# Antibody variants against a bacterial sterol carrier protein

Target, a bacterial sterol carrier protein: MSFRVNNVEHYFNTLGDRFTREGSRGVHATYQFELEGSGTWHINISDGDFELHEGASELPTTTLKMKGEDYIKMVNGDLNGQMAFMTGKLKISGQIPMAMKLKSIFPQAEK

Starting antibody Fv, numbered sequentially along each chain: VH: QVQLVQSGAEVKKPGASVKVSCKASGYTFKFYSIHWVRQAPGQGLEWMGYIILNFSYTIYNEKFKGKATMTSDTSASTAYMELSSLRSDDTAVYYCARANILRPSSKLYWGQGTTVTVSS VL: DIVMTQSPSTLSASVGDRVTITCKASQSVDYRLAWYQQKPGKAPKLLISDANKLESGVPSRFSGSGSGTEFTLTISSLQPDDFATYFCQQNLGGLITFGQGTKLEIK

Folding the sequences together gives this model.
């Protein structure tokens, strides 16, 4: 179960409310978020746990780059993530398959 | 080490309001949420909602919408919970409790409680 | 709302007994379950977090188990200090509900 957020800071400050141990099973990765207009964040995931940090990681596994407001639309279910990737609104670098696990680790809000 | 210290006991008449404070001593105020929980005499624990201190985001238990208002003052490291239109069945101990928002956690660390008594 | 149902509501036991308190959730809460001890006039005290993680300073006779919808608090050898009320708590999705409590009384 997840809930809607109003902005990037709101999303990251409520991250623990969305986190699933099941969705993070077997994941050992550093997810970096470069959100234009809203800053850079990274999350270390280690099999059932996460740790949130402001700023960039030295060695991210995958990096998601997007306008902050578009990221919020995506996590709220107002912007389809696959469509955002295909149209270039969401840019992913590093291990792209790992980025696909984010929906399982941090489920999106229901429309 | 973060400790939560609540304001003292209150005695109120029906129809009045009360504002309970919850002061966090130390430190990393912005990385915590403050939950409010009530316990009527001889009863269990009832969650009222939470506020995220660093940007005043609130979630209310539907039962307490319109009855409770949660606010914070980050410069004073203090969260507040105000109850309006008090009734005798609002007599309870009101607790604040903190949770860390930087990690997943099921755990709460509690203040000492504030007794609110509503009688005519 | 996720309803947390504790059983039993009241438990009478003697010092040295092994006691078990059960908490059932109306839907899966994954691992997001904590146990608290409360004595009269005092705030709840955390015993177990994340279903089975013992809080620092809590005696090892306390243990927790379970996941999903069913959780158990066990006291392996009851001590005089353990007579209190015990609550479970879930926090899935940032929303909290408590079990109704189990009062552990001396026999």
């Amino acid at each position: 179960m997840s809930f809607r957020v109003n902005n990037v800071e709101h999303y990251f400050n409520t991250l623990g409310d969305r986190f699933t141990r099941e969705g993070s099973r077997g994941v050992h990765a550093t997810y970096q978020f470069e959100l234009e207009g809203s800053g850079t964040w990274h999350i270390n995931i280690s099999d059932g746990d996460f740790e949130l940090h402001e700023g960039a990681s030295e060695l991210p596994t995958t990096t998601l780059k997007m306008k902050g407001e578009d990221y919020i639309k995506m996590v709220n279910g107002d912007l389809n993530g696959q469509m955002a990737f295909m149209t270039g609104k969401l840019k992913i670098s590093g291990q792209i398959p790992m980025a696909m696990k984010l929906k399982s680790i941090f489920p999106q809000a229901e429309k | 080490q973060v400790q939560l210290v609540q304001s003292g006991a209150e005695v109120k008449k029906p129809g009045a309001s009360v504002k309970v404070s919850c002061k966090a001593s130390g430190y990393t105020f912005k990385f915590y949420s403050i939950h409010w929980v009530r316990q009527a005499p001889g009863q269990g624990l009832e969650w009222m909602g939470y506020i995220i201190l660093n940007f005043s985001y609130t979630i209310y238990n539907e039962k307490f919408k319109g009855k409770a208002t949660m606010t914070s003052d980050t410069s004073a490291s203090t969260a507040y919970m105000e109850l309006s239109s008090l009734r005798s069945d609002d007599t309870a101990v009101y607790y604040c409790a903190r949770a860390n928002i930087l990690r997943p956690s099921s755990k709460l660390y509690w203040g000492q409680g504030t007794t609110v008594t509503v009688s005519s | 709302d996720i309803v947390m149902t504790q059983s039993p509501s009241t438990l009478s036991a003697s010092v040295g007994d092994r006691v078990t308190i059960t908490c059932k959730a109306s839907q899966s809460v994954d691992y997001r379950l904590a146990w608290y001890q409360q004595k009269p006039g005092k705030a709840p005290k955390l015993l177990i977090s994340d279903a089975n993680k013992l809080e620092s300073g809590v005696p090892s006779r306390f243990s927790g188990s379970g996941s999903g919808t069913e959780f158990t608090l066990t006291i392996s050898s009851l001590q005089p200090d353990d007579f209190a009320t015990y609550f479970c708590q879930q926090n899935l999705g940032g929303l909290i509900t408590f079990g109704q409590g189990t009062k552990l009384e001396i026999k």

All structures and binding effects here are predictions, not experimental measurements.

## Heavy-chain P104A

Heavy-chain P104, in CDR-H3, rests against target F19, D49 and F50. Is P104A expected to increase affinity?

Yes, an increase is expected, and this mutant becomes the incumbent. Alanine keeps those contacts and adds a backbone hydrogen bond to D49, plausibly because it has the amide hydrogen that proline lacks. Light-chain R32 also gains a hydrogen bond to the target's F19 backbone, while light-chain G93 loses one to target D17.

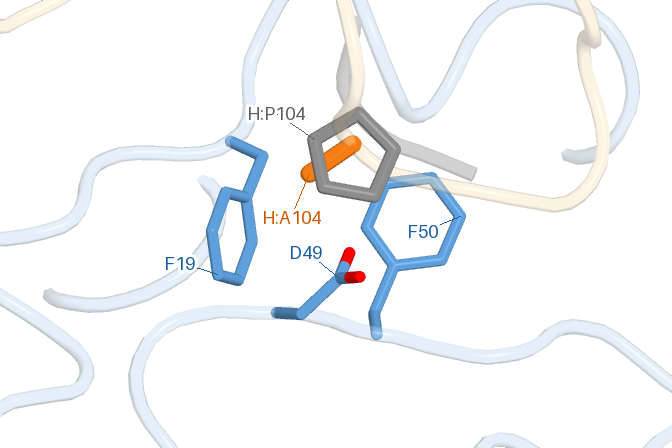
Heavy-chain P104A, with the old side chain gray, the new one orange, and target F19, D49 and F50 blue. Dashes in these pictures mark polar contacts in a single prediction; the discussion ignores those that don't recur across predictions.

## Heavy-chain A104R

The new heavy-chain alanine touches target F19, D49 and F50. Is A104R an upgrade over the incumbent?

No, it's a predicted downgrade. Arginine forms a salt bridge with target D49 and a hydrogen bond to the G48 backbone, but it also approaches target R21. Repulsion from that positive charge, along with the added bulk, may outweigh the gains.

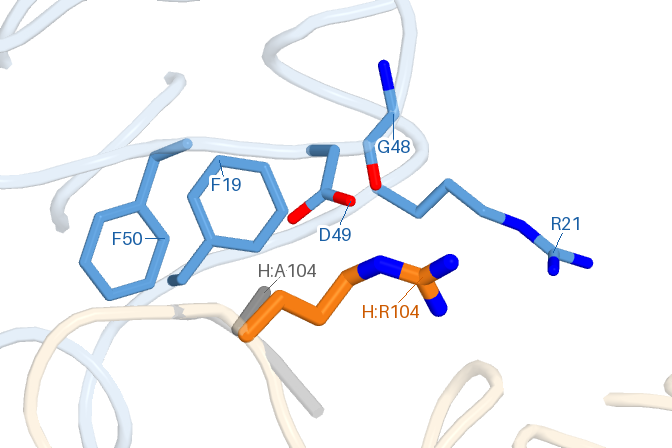
Heavy-chain A104R among target F19, R21, G48, D49 and F50.

## Heavy-chain A99G

Heavy-chain A99, at the start of CDR-H3, makes no stable contact with the target. Does A99G leave affinity intact?

No, predicted affinity drops sharply. The complex cannot be modelled reliably, so contacts offer no explanation. One possibility is that flexible glycine loosens a loop that needs to hold its shape.

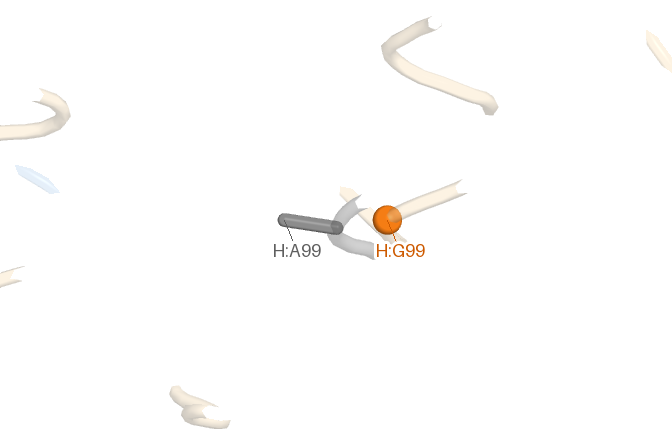
Heavy-chain A99G, with no target residue near enough to show.

## Heavy-chain F55D

Heavy-chain F55, in CDR-H2, lies against target N7, E9 and H10. Does the F55D mutant gain or lose affinity?

It gains predicted affinity and takes over as the incumbent. Aspartate trades the ring's contacts for a hydrogen bond to N13 on a target helix. This polar surface probably suits a small hydrogen-bonding partner better than a large hydrophobic one.

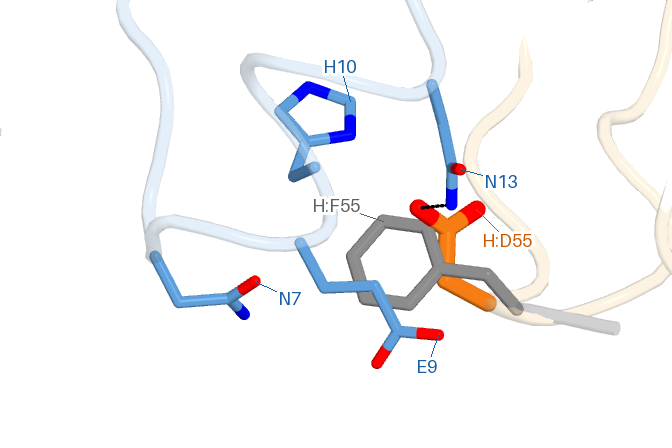
Heavy-chain F55D beside target N7, E9, H10 and N13.

## Light-chain Y31F

Light-chain Y31, in CDR-L1, leans on target R21. Can Y31F be regarded as beneficial for binding?

No, it is predicted to be inconsequential, so tyrosine stays. Phenylalanine meets R21 too, suggesting that the tyrosine hydroxyl contributes little.

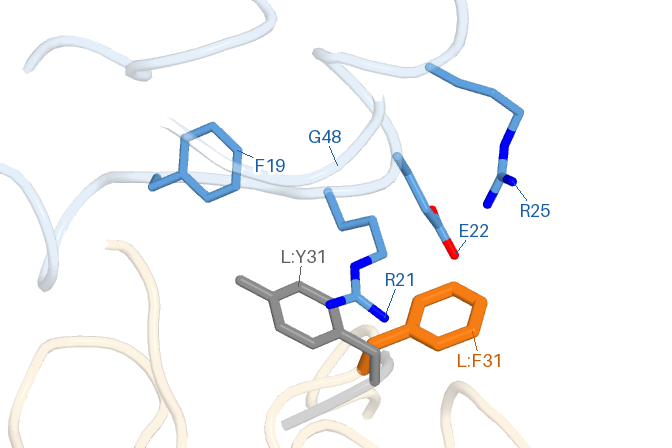
Light-chain Y31F near target F19, R21, E22, R25 and G48.

## Heavy-chain I52V

Heavy-chain I52, in CDR-H2, sits against target N13. What's the binding verdict on I52V?

No real change is predicted, and the incumbent stands. Valine still reaches N13, so the extra carbon of isoleucine seems dispensable. A new contact between light-chain D50 and target R21 brings no evident benefit.

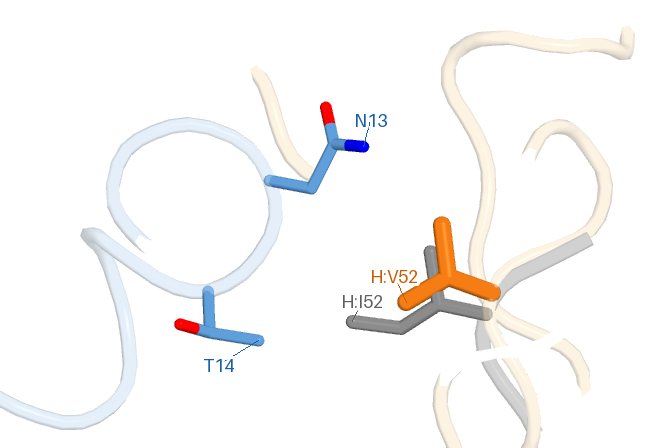
Heavy-chain I52V next to target N13 and T14.

## Heavy-chain R103S

Heavy-chain R103, in CDR-H3, forms salt bridges with target D49 and E51 and hydrogen-bonds to the F50 backbone. Is R103S expected to increase affinity?

No, a decrease is expected. Serine only grazes F50, and neighboring heavy-chain A104 loses its hold on D49, although light-chain G93 regains its bond to target D17. The likely cost is leaving an acidic strand without a positive partner.

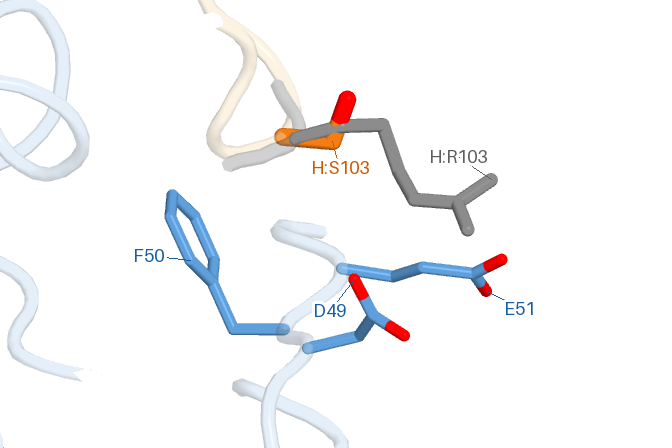
Heavy-chain R103S facing target D49, F50 and E51.

## Heavy-chain R103W

The incumbent keeps heavy-chain R103, paired with target D49 and E51. Is R103W an upgrade?

No, it's a large predicted downgrade. No dependable binding arrangement emerges, leaving the cause uncertain. Tryptophan cannot form salt bridges, and its rigid rings may fit poorly where the flexible arginine lies.

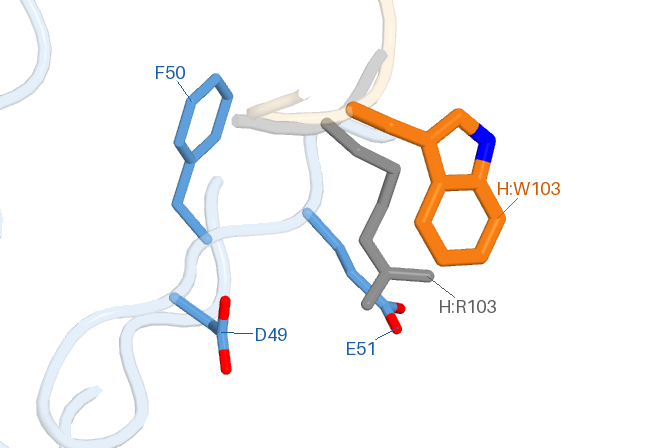
Heavy-chain R103W with target D49, F50 and E51.

## Heavy-chain A104L

Heavy-chain A104 nestles against target F19, D49 and F50, with its backbone bonded to D49. Does A104L leave affinity intact?

No, computed affinity drops. Leucine still touches F19 and F50 but loses both the contact and the bond with D49, and heavy-chain R103 loses its bond to F50. Together with the arginine mutant, this suggests that the site has little room for a large side chain.

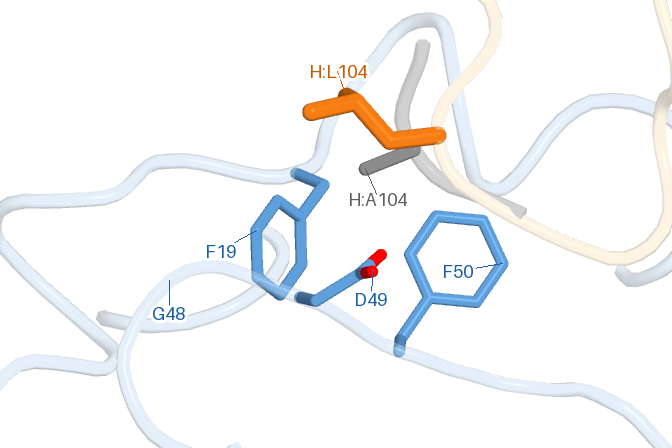
Heavy-chain A104L among target F19, G48, D49 and F50.

## Heavy-chain I59L

Heavy-chain I59, in CDR-H2, only brushes target D17. Can I59L be counted as beneficial?

No, its predicted effect is negligible, and isoleucine stays. Leucine makes no lasting target contact, consistent with a peripheral position. Heavy-chain R103 loses its bond to target F50 and heavy-chain A104 its packing against target D49, so neither interaction seems essential.

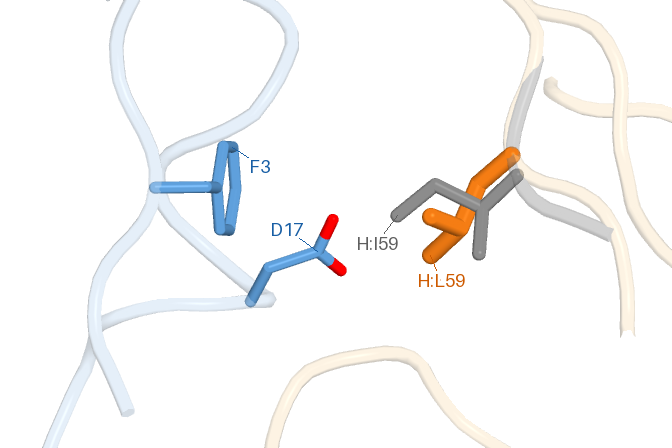
Heavy-chain I59L near target F3 and D17.

## Light-chain Y31D

The ring of light-chain Y31 lies against positively charged target R21. What's the binding verdict on Y31D?

The prediction is neutral, so the incumbent remains. Aspartate keeps the contact and adds a salt bridge to R21, while heavy-chain R103 loses its bond to target F50. The new charge pair may only just repay the cost of pulling water away from both partners.

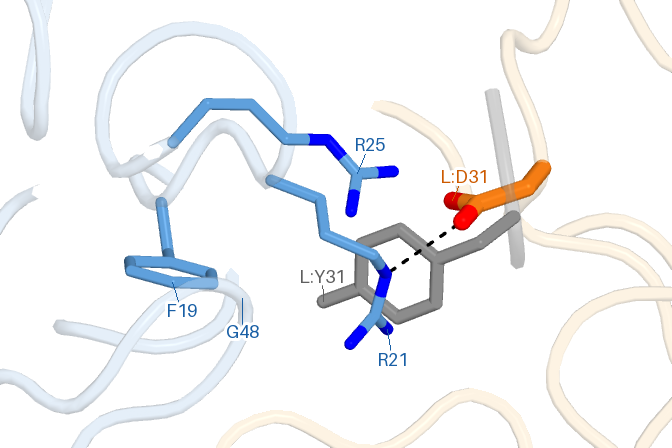
Light-chain Y31D beside target F19, R21, R25 and G48.

## Heavy-chain R103Y

Heavy-chain R103 both pairs with target D49 and E51 and lies along the E51 side chain. Is R103Y expected to increase affinity?

No, it is expected to fall. Tyrosine touches and hydrogen-bonds to E51, and heavy-chain F31 picks up target E54, but the salt bridges disappear, as does the bond from heavy-chain A104 to D49. Serine, tryptophan and tyrosine all lack a positive charge, which is probably their shared problem.

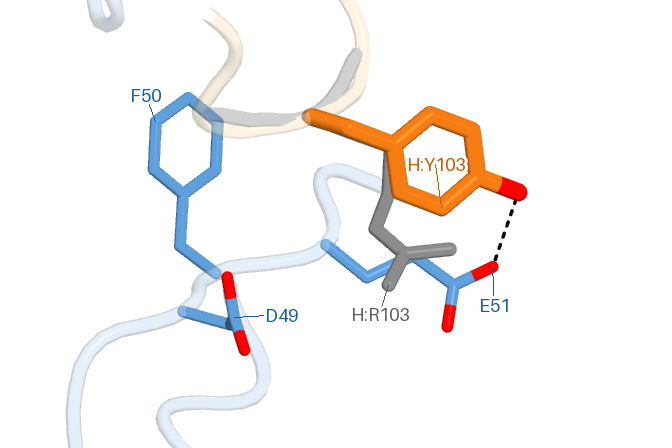
Heavy-chain R103Y alongside target D49, F50 and E51.

## Heavy-chain A104P

Heavy-chain A104 contacts target F19, D49 and F50 and bonds to D49 through its backbone. With heavy-chain D55 now in place, is A104P an upgrade?

No, returning to proline is a steep predicted downgrade. The packing survives, but the backbone bond to D49 goes, along with the bond from heavy-chain R103 to F50. This supports the idea that a free backbone NH matters here.

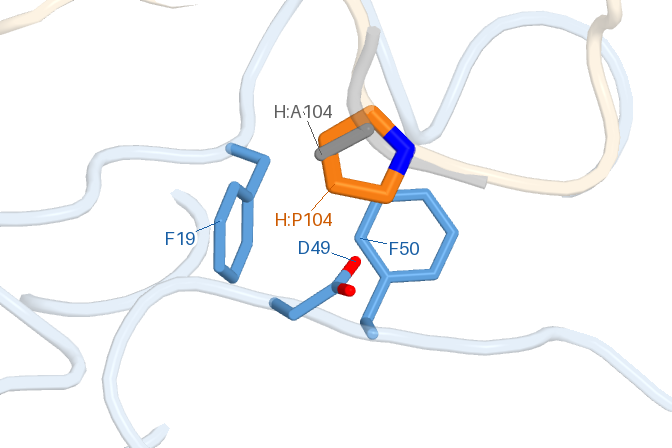
Heavy-chain A104P against target F19, D49 and F50.

## Heavy-chain L102A

Heavy-chain L102, in CDR-H3, presses against target L52, and their backbones share a hydrogen bond. Does L102A leave affinity unchanged?

No, predicted affinity actually increases, making this mutant the incumbent. The backbone bond persists, the packing against L52 recedes, and heavy-chain F31 gains contact with target E54. A smaller side chain may let the antibody settle more comfortably along this strand.

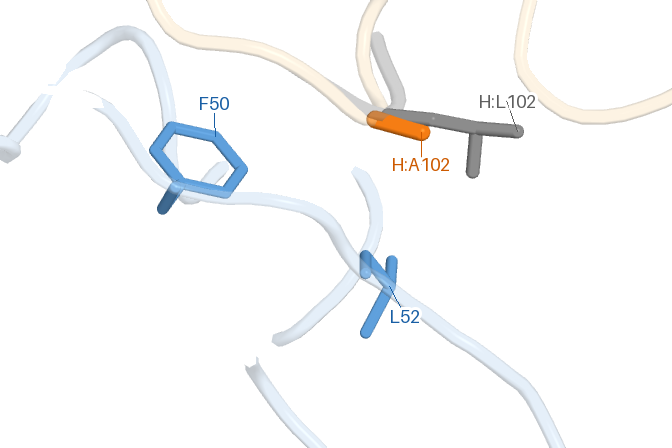
Heavy-chain L102A next to target F50 and L52.

## Heavy-chain S106L

Heavy-chain S106, in CDR-H3, has no consistent contact with the target. Does the S106L mutant gain or lose affinity?

It is predicted to gain, and it becomes the incumbent. Leucine makes no stable target contact either, so contacts do not explain the result. It might help support the loop from within the antibody.

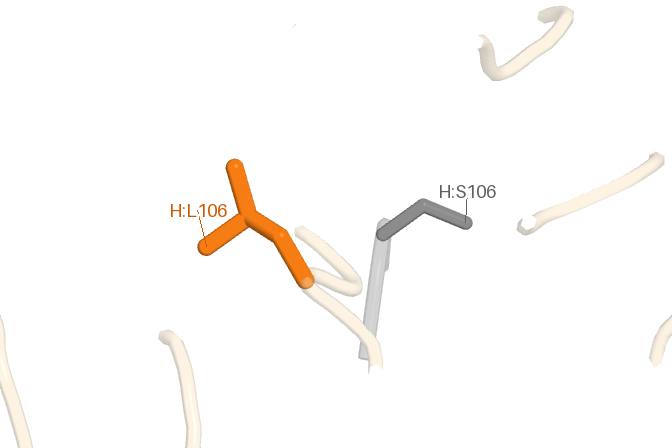
Heavy-chain S106L, with no target residue close enough to draw.

## Light-chain R32G

Light-chain R32, in CDR-L1, hydrogen-bonds to the target backbone at G16 and F19. Can R32G be regarded as beneficial?

No, it is predicted to be detrimental, so arginine stays. Glycine loses these bonds, and heavy-chain A102 no longer packs against target L52. The long arginine side chain probably anchors the light chain by reaching backbone oxygens that glycine cannot.

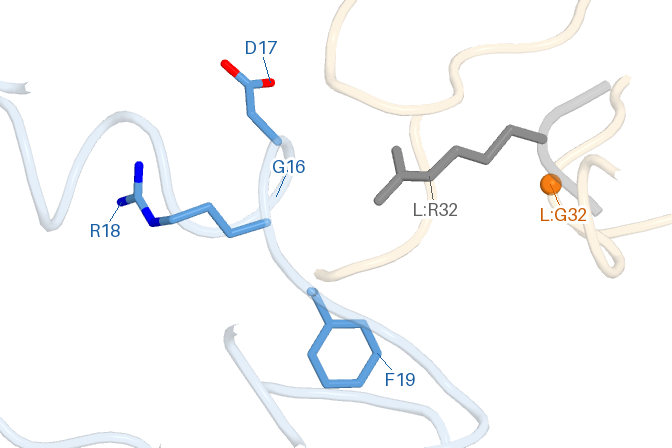
Light-chain R32G near target G16, D17, R18 and F19.

## Heavy-chain F55D + L102A + P104A + S106L

The best design overall carries these four changes and is predicted to bind far better than the starting antibody.

Its sequence: VH: QVQLVQSGAEVKKPGASVKVSCKASGYTFKFYSIHWVRQAPGQGLEWMGYIILNDSYTIYNEKFKGKATMTSDTSASTAYMELSSLRSDDTAVYYCARANIARASLKLYWGQGTTVTVSS VL: DIVMTQSPSTLSASVGDRVTITCKASQSVDYRLAWYQQKPGKAPKLLISDANKLESGVPSRFSGSGSGTEFTLTISSLQPDDFATYFCQQNLGGLITFGQGTKLEIK

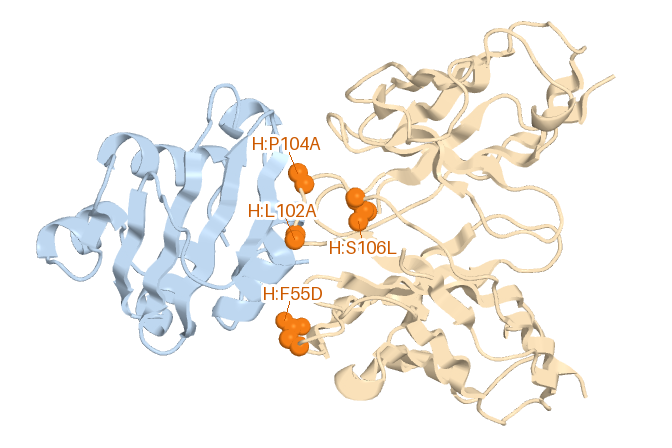
The final complex, with the target pale blue, the antibody pale orange, and side chains that differ from the start as orange spheres.

## What this target wants from a binder

The predictions favor a CDR-H3 that lies closely along the target strand from D49 to L52. That means small alanines at heavy-chain 102 and 104, whose backbones bond to the target, flanking an arginine at 103 that meets the strand's negative charge.

On the target's helical surface, they favor aspartate over phenylalanine at heavy-chain 55, facing target N13, and arginine at light-chain 32 to reach the target backbone. Heavy-chain Y50, Y57 and I101 also meet this surface, and heavy-chain K30 and F31 engage target E54, though no mutant tests them. Heavy-chain 52 and 59 tolerate conservative changes, and light-chain 31 accepts either an aromatic ring or aspartate.

The predictions argue against proline or bulky residues at heavy-chain 104, uncharged residues at heavy-chain 103, and glycine at light-chain 32. Positions off the contact surface count too: alanine is strongly preferred to glycine at heavy-chain 99, and leucine is preferred to serine at heavy-chain 106, perhaps because both help CDR-H3 keep its shape.